# Nanobody design against sporulation protein YqfC

The nanobody covers a patch of strands and adjoining loops on sporulation protein YqfC from Thermoanaerobacteraceae. Isoleucines, valines and a tyrosine make much of this surface nonpolar, with arginines and other polar groups alongside.

Target sequence: MKQSLKDELINAIDFPKDALLNLPKITLIGKNHLTVENHRGIVEYLPERVRINSTVGIIRVIGENMVINSIMTEVITITGEIKSVEIVV

Starting nanobody: EVQLVESGGGVVQPGGSLRLSCAASGFTISGKVMYWYRQAAGIERELIASIISPDLTYYVDSVKGRFTISRDNSENTMYLQMNSLRAEDTGLYYCATFLADEESARQVWGQGTLVTVSS

In silico complex, binder last:
């Protein structure tokens, strides 16, 4: 039983890039972990409100005790108690 | 009037150091994410560093370990300490931030300060 061929086929499948339109990709896991990909900069960072610029508007995250845990070139990770995520146009 | 003013640029030798300042007026920098960009001749302006909070900073690989961004909210000023300068660090250095109201944001830029690294 060789899983490597199956893994190669799965890895070869490239899903359409939402980045073809340069769109932000927002991933919320439960209510404690949020990732924003393809962002256009952090506009505001407070424990109760994080605002992130994007091609579709400002992503407004409302919560409590929120912390930005990592920043990479195009990826932001927020942890804490997340209450709402809104795109403000 | 809302304004960012860079200062501290100059001519230095390779391996030298400079400290840039970005003084803000007409608004407070407290709670705002602040950015440093640079623009070499013939190249588009590039982000090189940002300070999101006192303990959270970002640097592009080409300056990581050599440049340190910091802020002093009481002086309403952001800084960029540049060490181990190289010829490729030559350019205009700009600071920037976002000013936001309830529904919108706009970016504010300084006028730039020139850094020349040459022997």
């Amino acid at each position: 039983m060789k899983q490597s061929l199956k893994d190669e086929l799965i890895n070869a499948i490239d899903f359409p890039k939402d980045a073809l339109l340069n769109l932000p990709k927002i991933t919320l896991i439960g209510k404690n972990h949020l990732t924003v990909e393809n962002h256009r900069g952090i506009v505001e960072y407070l424990p109760e409100r994080v605002r992130i610029n994007s091609t579709v508007g400002i992503i407004r995250v409302i919560g409590e005790n929120m912390v930005i845990n990592s920043i990479m070139t195009e990826v932001i990770t927020i942890t804490g108690e997340i209450k709402s995520v809104e795109i403000v146009v | 009037e809302v304004q960012l003013v860079e200062s501290g640029g100059g001519v230095v030798q390779p391996g030298g150091s400079l400290r840039l300042s970005c003084a803000a007026s007409g608004f407070t920098i407290s709670g705002k994410v602040m950015y440093w960009y640079r623009q070499a001749a013939g190249i588009e302006r590039e982000l090189i560093a940002s300070i999101i909070s006192p303990d959270l900073t970002y640097y592009v690989d080409s300056v990581k370990g050599r440049f340190t961004i910091s802020r002093d909210n009481s002086e309403n000023t952001m800084y960029l300490q540049m060490n181990s300068l190289r010829a490729e660090d030559t350019g205009l250095y700009y600071c920037a931030t976002f000013l936001a109201d309830e529904e919108s944001a706009r970016q504010v830029w300084g006028q730039g300060t020139l850094v020349t690294v040459s022997s």

All structures and outcomes here are computed, not measured, and each comparison reflects how a structure prediction model rates the interface. Numbering runs sequentially along each chain and follows no antibody scheme.

At the start, the binder's CDR1 meets target I42, CDR2 covers target I42, Y45, I68 and I71, and CDR3 reaches target V43, R51 and R60. All mutations are in the binder. Each mutant is made from and compared with the incumbent, the best design so far, and its mutations carry forward only if it becomes the new incumbent.

## CDR1 and CDR2 at target I42 and Y45

G31R + V33Q is predicted to be harmless but no improvement, so the starting design stays. Binder G31 grazes target Y45, whereas the arginine finds no lasting partner. Glutamine at 33 rests on target I42 as valine does, which suggests some tolerance for a polar side chain there.

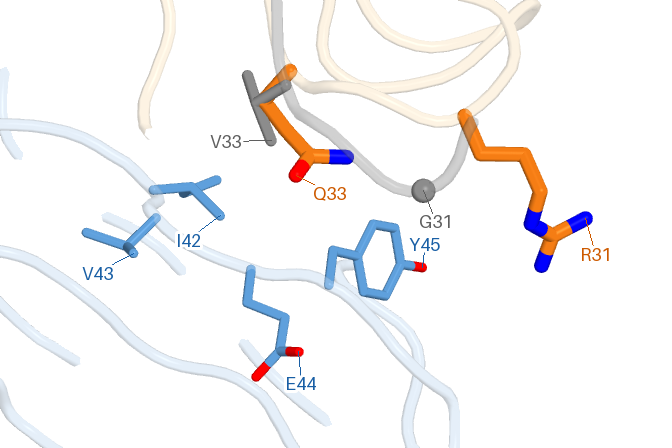
G31R + V33Q near target I42, V43, E44 and Y45, with old side chains gray, new ones orange and target residues blue. Only one of the repeated predictions is pictured each time, with dashes for its possible hydrogen bonds; the text goes by what most predictions agree on, which may be fewer bonds.

S53V is expected to hurt. Binder S53 lies against target Y45, and with valine the model cannot place the nanobody reliably. A branched side chain may be too bulky beside the ring, or the hydroxyl may help shape CDR2.

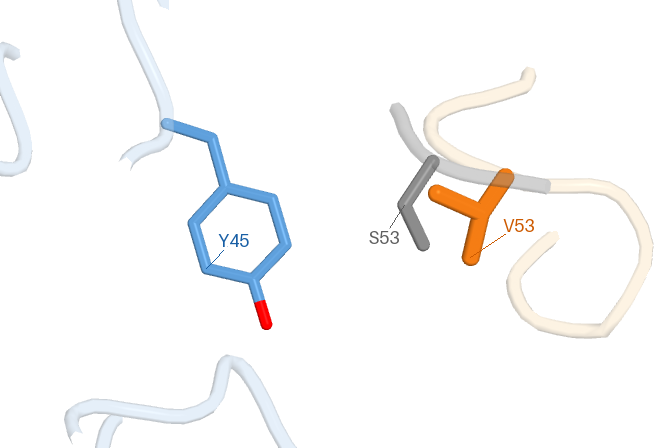
S53V beside target Y45.

## CDR3 around target V43, R51 and R60

E102G gives a predicted loss. The backbone of binder E102 hydrogen-bonds to target R60, while the mutant has no dependable pose. Glycine could in principle make the same bond, so the cause may be added flexibility or the missing negative charge.

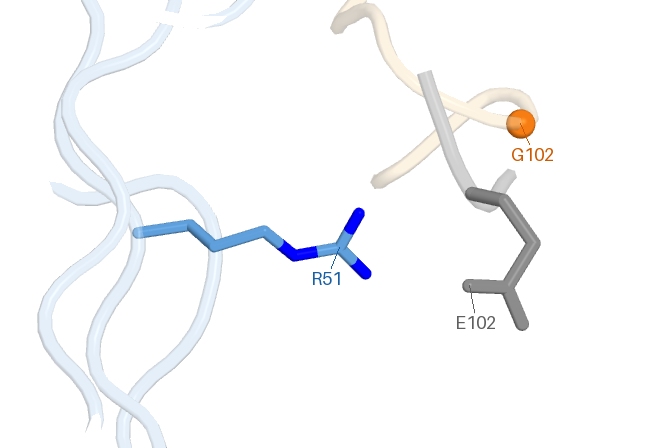
E102G with target R51.

E103L is inferior by the score. Binder E103 only brushes target I58 and V88. Leucine might seem a better match for these nonpolar neighbors, yet the binding mode becomes uncertain. Such light contacts do not explain the result.

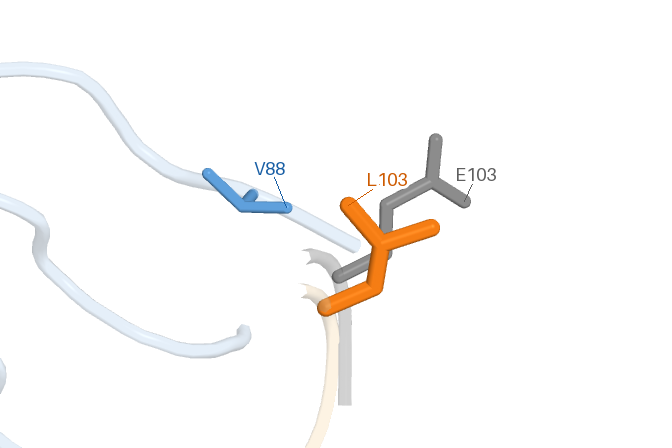
E103L next to target V88.

E102M is predicted to be harmful. The arrangement that bonds the binder's backbone to target R60 gives way to an uncertain one. Since both a long neutral side chain and glycine fall short, the glutamate's charge probably matters.

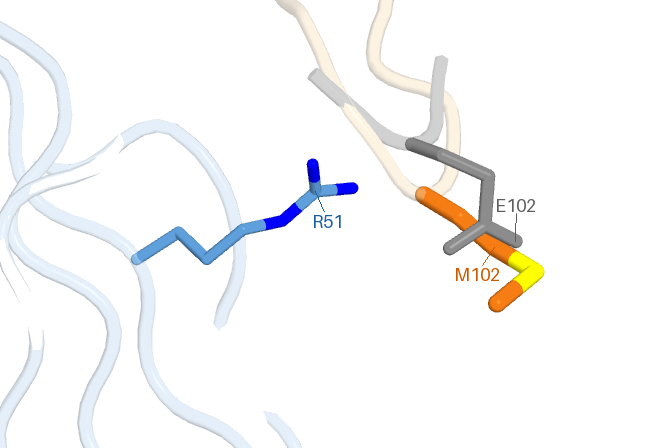
E102M with target R51.

F98M + A100L brings a large predicted loss. In the incumbent, binder F98 sits on target V43, and binder A100 skims target V43 and R51. The mutant has no reliable placement. Removal of the ring, crowding by leucine or both could be responsible.

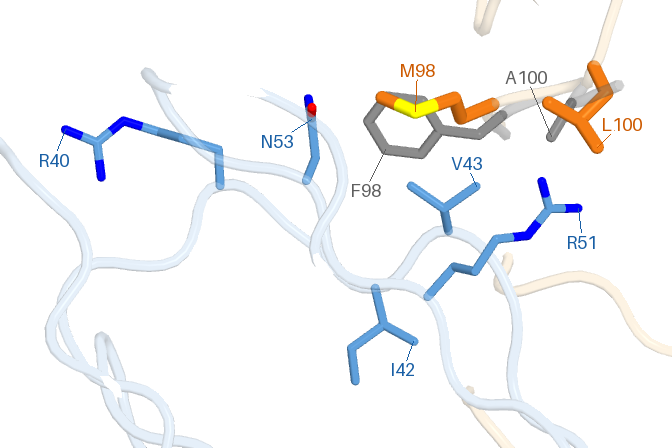
F98M + A100L laid onto the incumbent's pose, with target R40, I42, V43, R51 and N53.

A100S is expected to help and becomes the incumbent. Where alanine hardly reaches target V43 and R51, serine hydrogen-bonds to R51. Binder F98 also gains contact with target I42. The likely benefit is a polar partner for the arginine at very little cost in bulk.

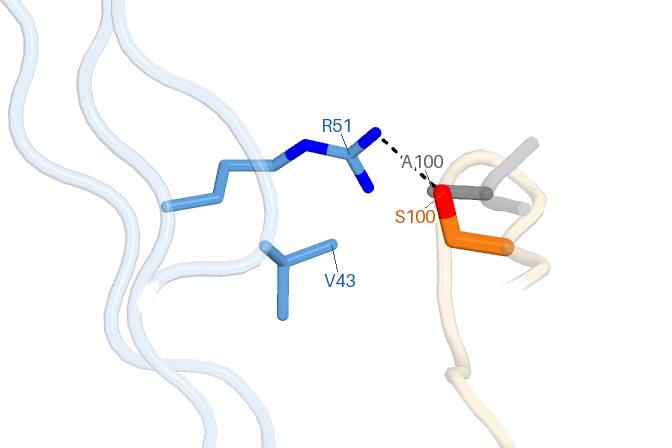
A100S beside target V43 and R51.

## Around the target's R40–I42 loop and I71

I52L is predicted to be very harmful. Binder I52 nestles among target I42, Y45 and I71, and leucine leaves the pose unresolved. The two side chains are alike in size and hydrophobicity, so branching seems to matter with this set of neighbors.

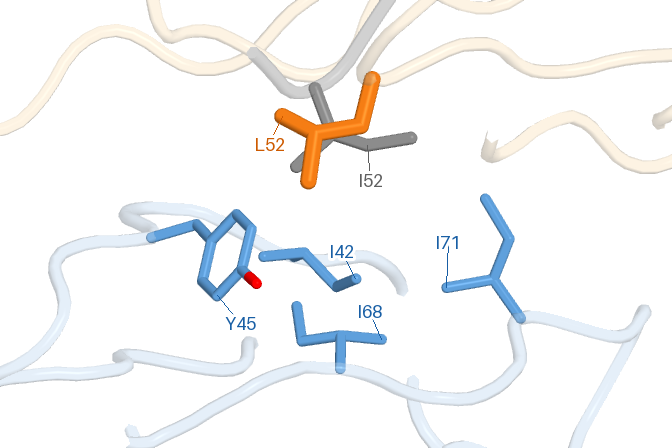
I52L among target I42, Y45, I68 and I71.

F98Y + D101E is a predicted loss. Binder F98 covers target G41, I42, V43 and N53. Tyrosine keeps I42 and V43 and hydrogen-bonds to N53, but no longer lies on G41. Binder position 101 retains its backbone bond to target R51. An added hydrogen bond thus guarantees no gain, though either mutation could carry the cost.

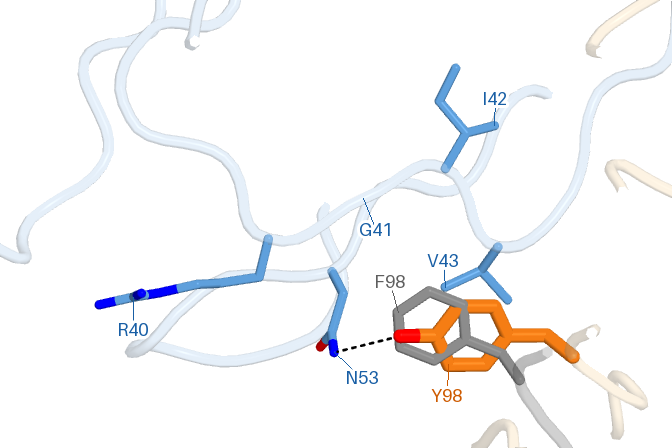
F98Y against target R40, G41, I42, V43 and N53.

Q107R is neutral by the score and is not kept. Binder Q107 has no stable partner, whereas arginine hydrogen-bonds to the backbone of target R40. A peripheral bond may be worth little more than the bonds to water it replaces.

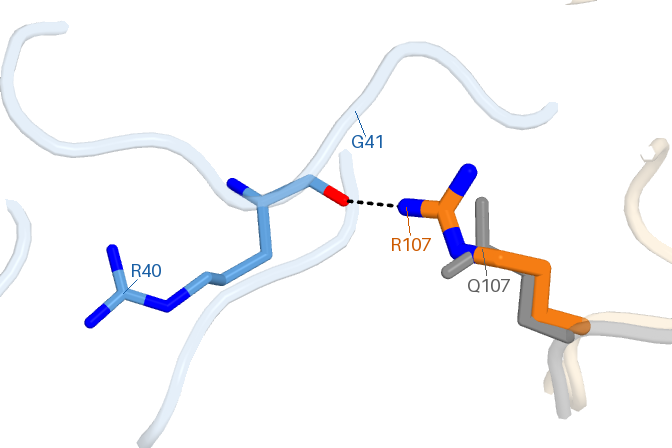
Q107R near target R40 and G41.

I52L + Y58K yields a predicted gain, and both join A100S in the incumbent. Binder position 52 keeps target Y45 but trades I42 and I71 for I68. Binder Y58 lies on target I71 and M72, while lysine holds I71 and hydrogen-bonds to the backbone of I68. Elsewhere, binder V33 moves from target I42 to V43 and E44, binder E103 gains target V89, and binder L56 leaves target I68 and I71.

Because I52L alone is a large predicted loss, its effect depends on position 58. Removing the tyrosine ring may let CDR2 settle in a way that accommodates leucine. Y58K alone is untested.

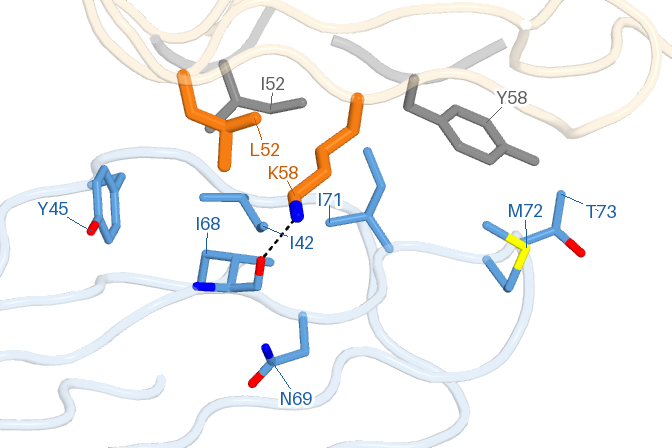
I52L + Y58K with target I42, Y45, I68, I71 and M72.

## CDR3 near the target's C-terminus

E102Y + E103I is expected to hurt badly. In this incumbent, binder E102 forms a salt bridge with target R60, and binder E103 leans on target V88 and V89. With both acids gone, no convincing pose emerges. This agrees with the single mutants at both positions and suggests that negative charge suits this stretch.

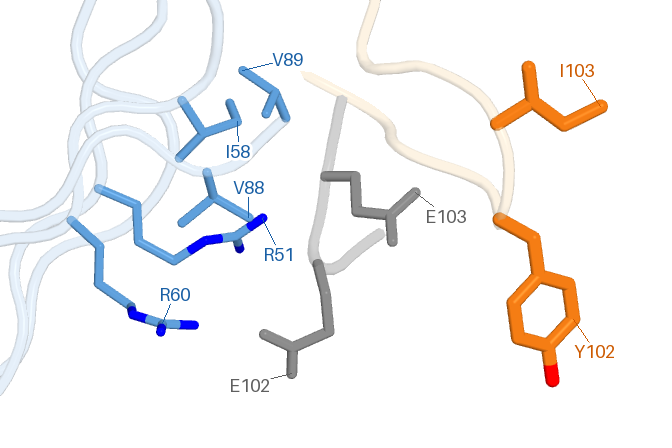
E102Y + E103I laid onto the incumbent's pose, with target R51, I58, R60, V88 and V89.

S104L is far inferior by the score. Binder S104 makes only glancing contact with target I58, yet the leucine mutant cannot be placed with confidence. There may be no room for a larger side chain, or serine may support the loop's turn.

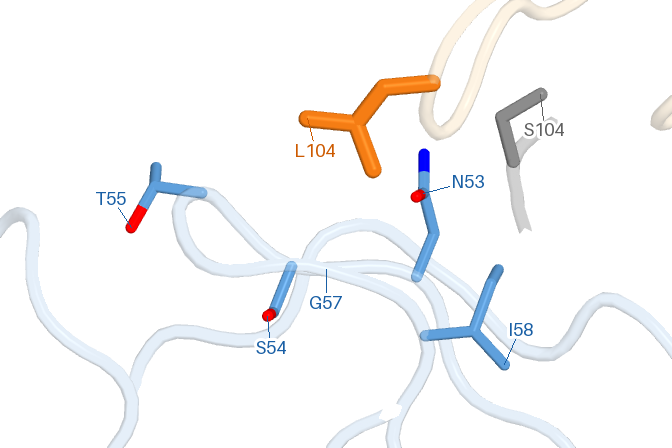
S104L laid onto the incumbent's pose, near target N53, S54, T55, G57 and I58.

## Along target G41 to Y45

Y35Q + S53I produces a large predicted loss. Binder Y35 hydrogen-bonds to the backbone of target I42 and binder S53 meets target Y45, but the mutant's pose is uncertain. Glutamine may be too short for that bond, and isoleucine repeats the branching of S53V. Their effects cannot be separated here.

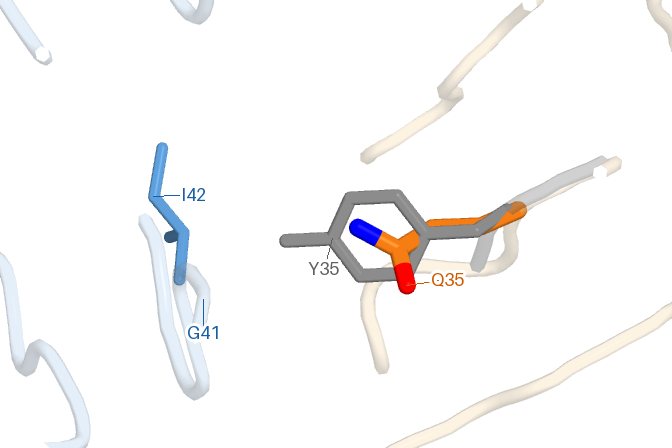
Y35Q laid onto the incumbent's pose, beside target G41 and I42.

V33M + F98D is predicted to be strongly harmful. Binder V33 contacts target V43 and E44, whereas methionine lies on G41 and I42 and pairs backbone to backbone with I42. Aspartate at 98 replaces the ring's broad coverage with faint contact at target R40 and V43. The nanobody shifts, gaining a backbone bond from its G31 to target Y45 but losing the bond from its Y35 to target I42. A charge on this largely nonpolar patch is a plausible cause, though methionine may contribute.

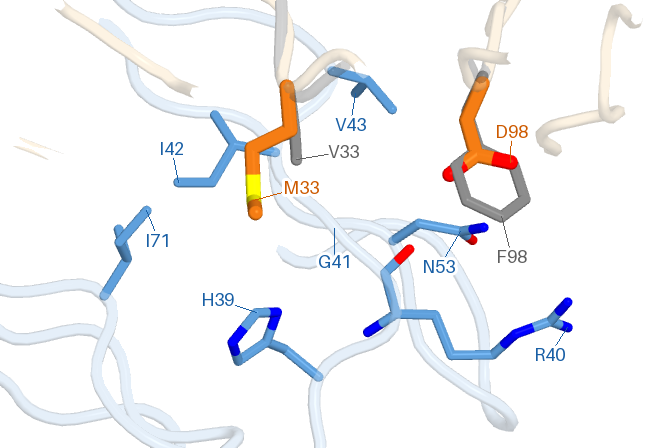
V33M + F98D with the old binder laid onto the new pose, near target R40, G41, I42, V43 and N53.

L56T leaves predicted binding about level, and the incumbent stands. Both side chains touch target Y45, and binder V33 regains target I42. Position 56 apparently does not need the full bulk of leucine.

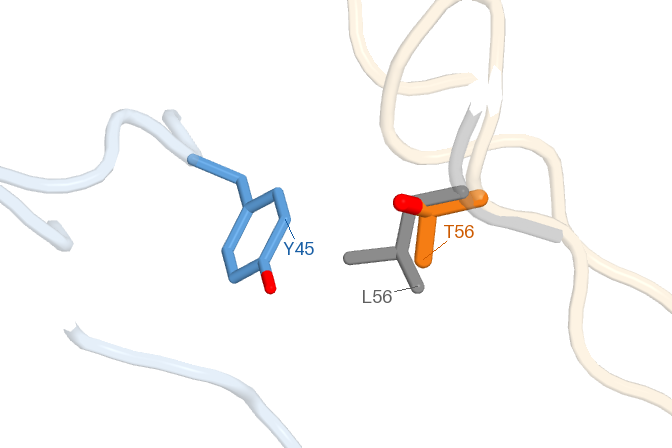
L56T against target Y45.

F98S + A105V is expected to hurt greatly. The nanobody adopts a different pose, in which binder position 98 leaves target G41, I42, V43 and N53 to hydrogen-bond with R51. Binder position 105 moves from target V43 to I58 and V88. The phenylalanine may be what holds CDR3 in register, although it is again changed alongside another residue.

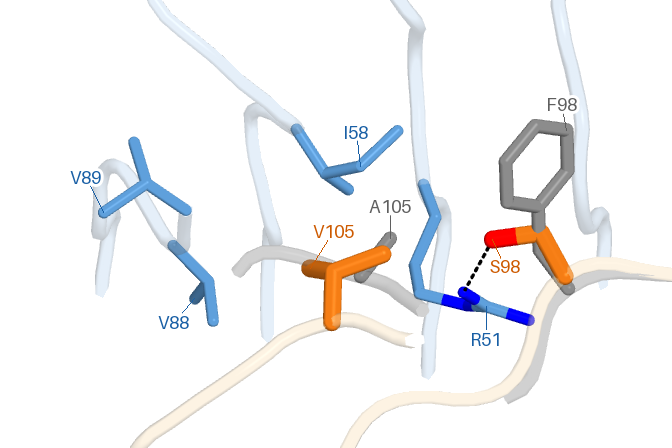
F98S + A105V with the old binder laid onto the new pose, near target R51, I58, V88 and V89.

## CDR2 at target I71 and CDR3 at target R51

K58L + D101T is superior by the score and becomes the incumbent. Leucine gives up the lysine's bond to the backbone of target I68 but stays on I71, a natural partner for a nonpolar side chain. Threonine preserves the bond from the binder's backbone to target R51, which needs no acidic side chain. Either mutation could account for the gain.

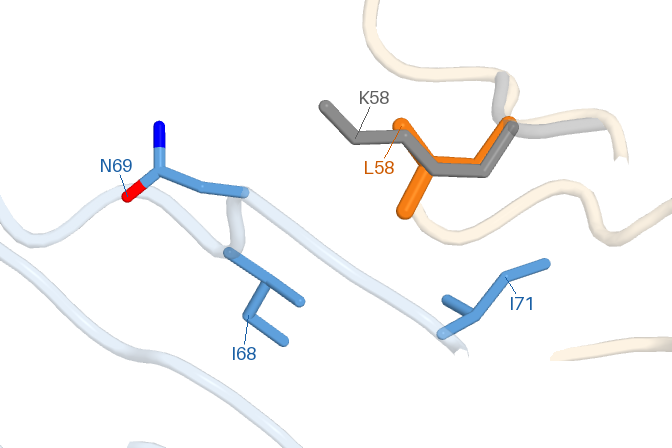
K58L beside target I68, N69 and I71.

L52I + S100A, which restores two starting residues, is a large predicted loss. Isoleucine keeps target I42 and Y45 but exchanges I68 for I71, and alanine forfeits the hydrogen bond to target R51. Binder V33 also loses target V43 and E44, and the binder's framework residue L47 loses target I71. The result fits the earlier benefit of S100, but altered CDR2 packing may share the blame.

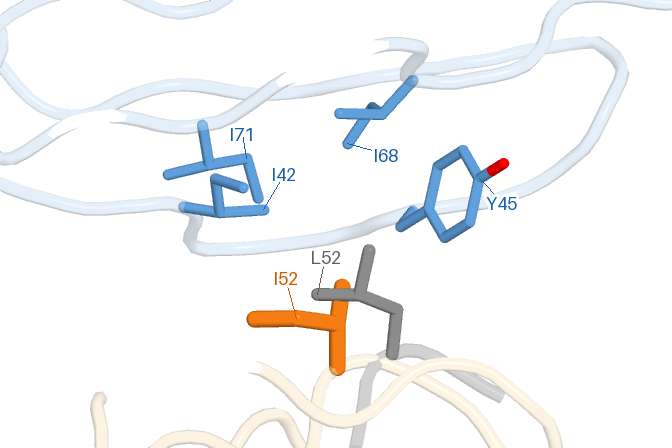
L52I among target I42, Y45, I68 and I71.

## The whole interface

The best design overall carries I52L + Y58L + A100S + D101T. It is far superior to the start by the score, and its interface is predicted with moderate confidence.

Final nanobody: EVQLVESGGGVVQPGGSLRLSCAASGFTISGKVMYWYRQAAGIERELIASILSPDLTLYVDSVKGRFTISRDNSENTMYLQMNSLRAEDTGLYYCATFLSTEESARQVWGQGTLVTVSS

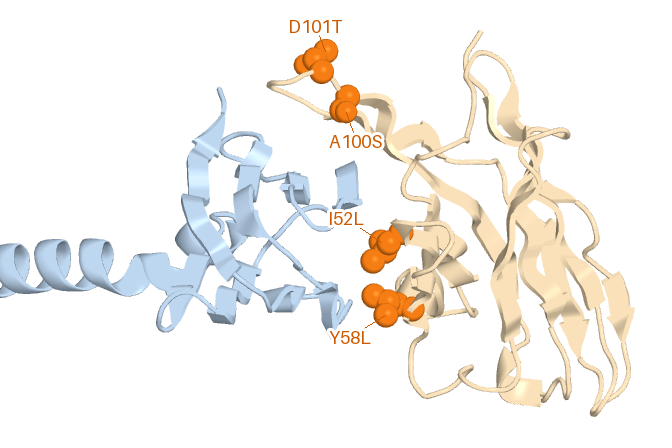
The final complex, with the target pale blue, the binder pale orange and side chains that differ from the start as orange spheres.

The predictions favor nonpolar cover for target I42, V43, Y45, I68 and I71. Binder F98 spans target G41 to V43, and every mutant replacing it loses ground, although none changes it alone. Binder L52 and L58 cover the CDR2 side, with L52 favored only in designs that no longer have Y58. Binder Y35 supplies a hydrogen bond to the target's backbone and appears worth keeping.

At the target's arginines, the predictions favor a small hydrogen-bonding side chain at binder 100 and a backbone bond from 101, both to R51, plus glutamate at 102 for R60. Binder positions 31, 33, 56 and 107 accept some substitutions without a predicted gain. The changes to avoid, on this evidence, are neutral replacements for binder E102 or E103, branched hydrophobic residues at S53 or S104, and leucine at 52 while tyrosine remains at 58.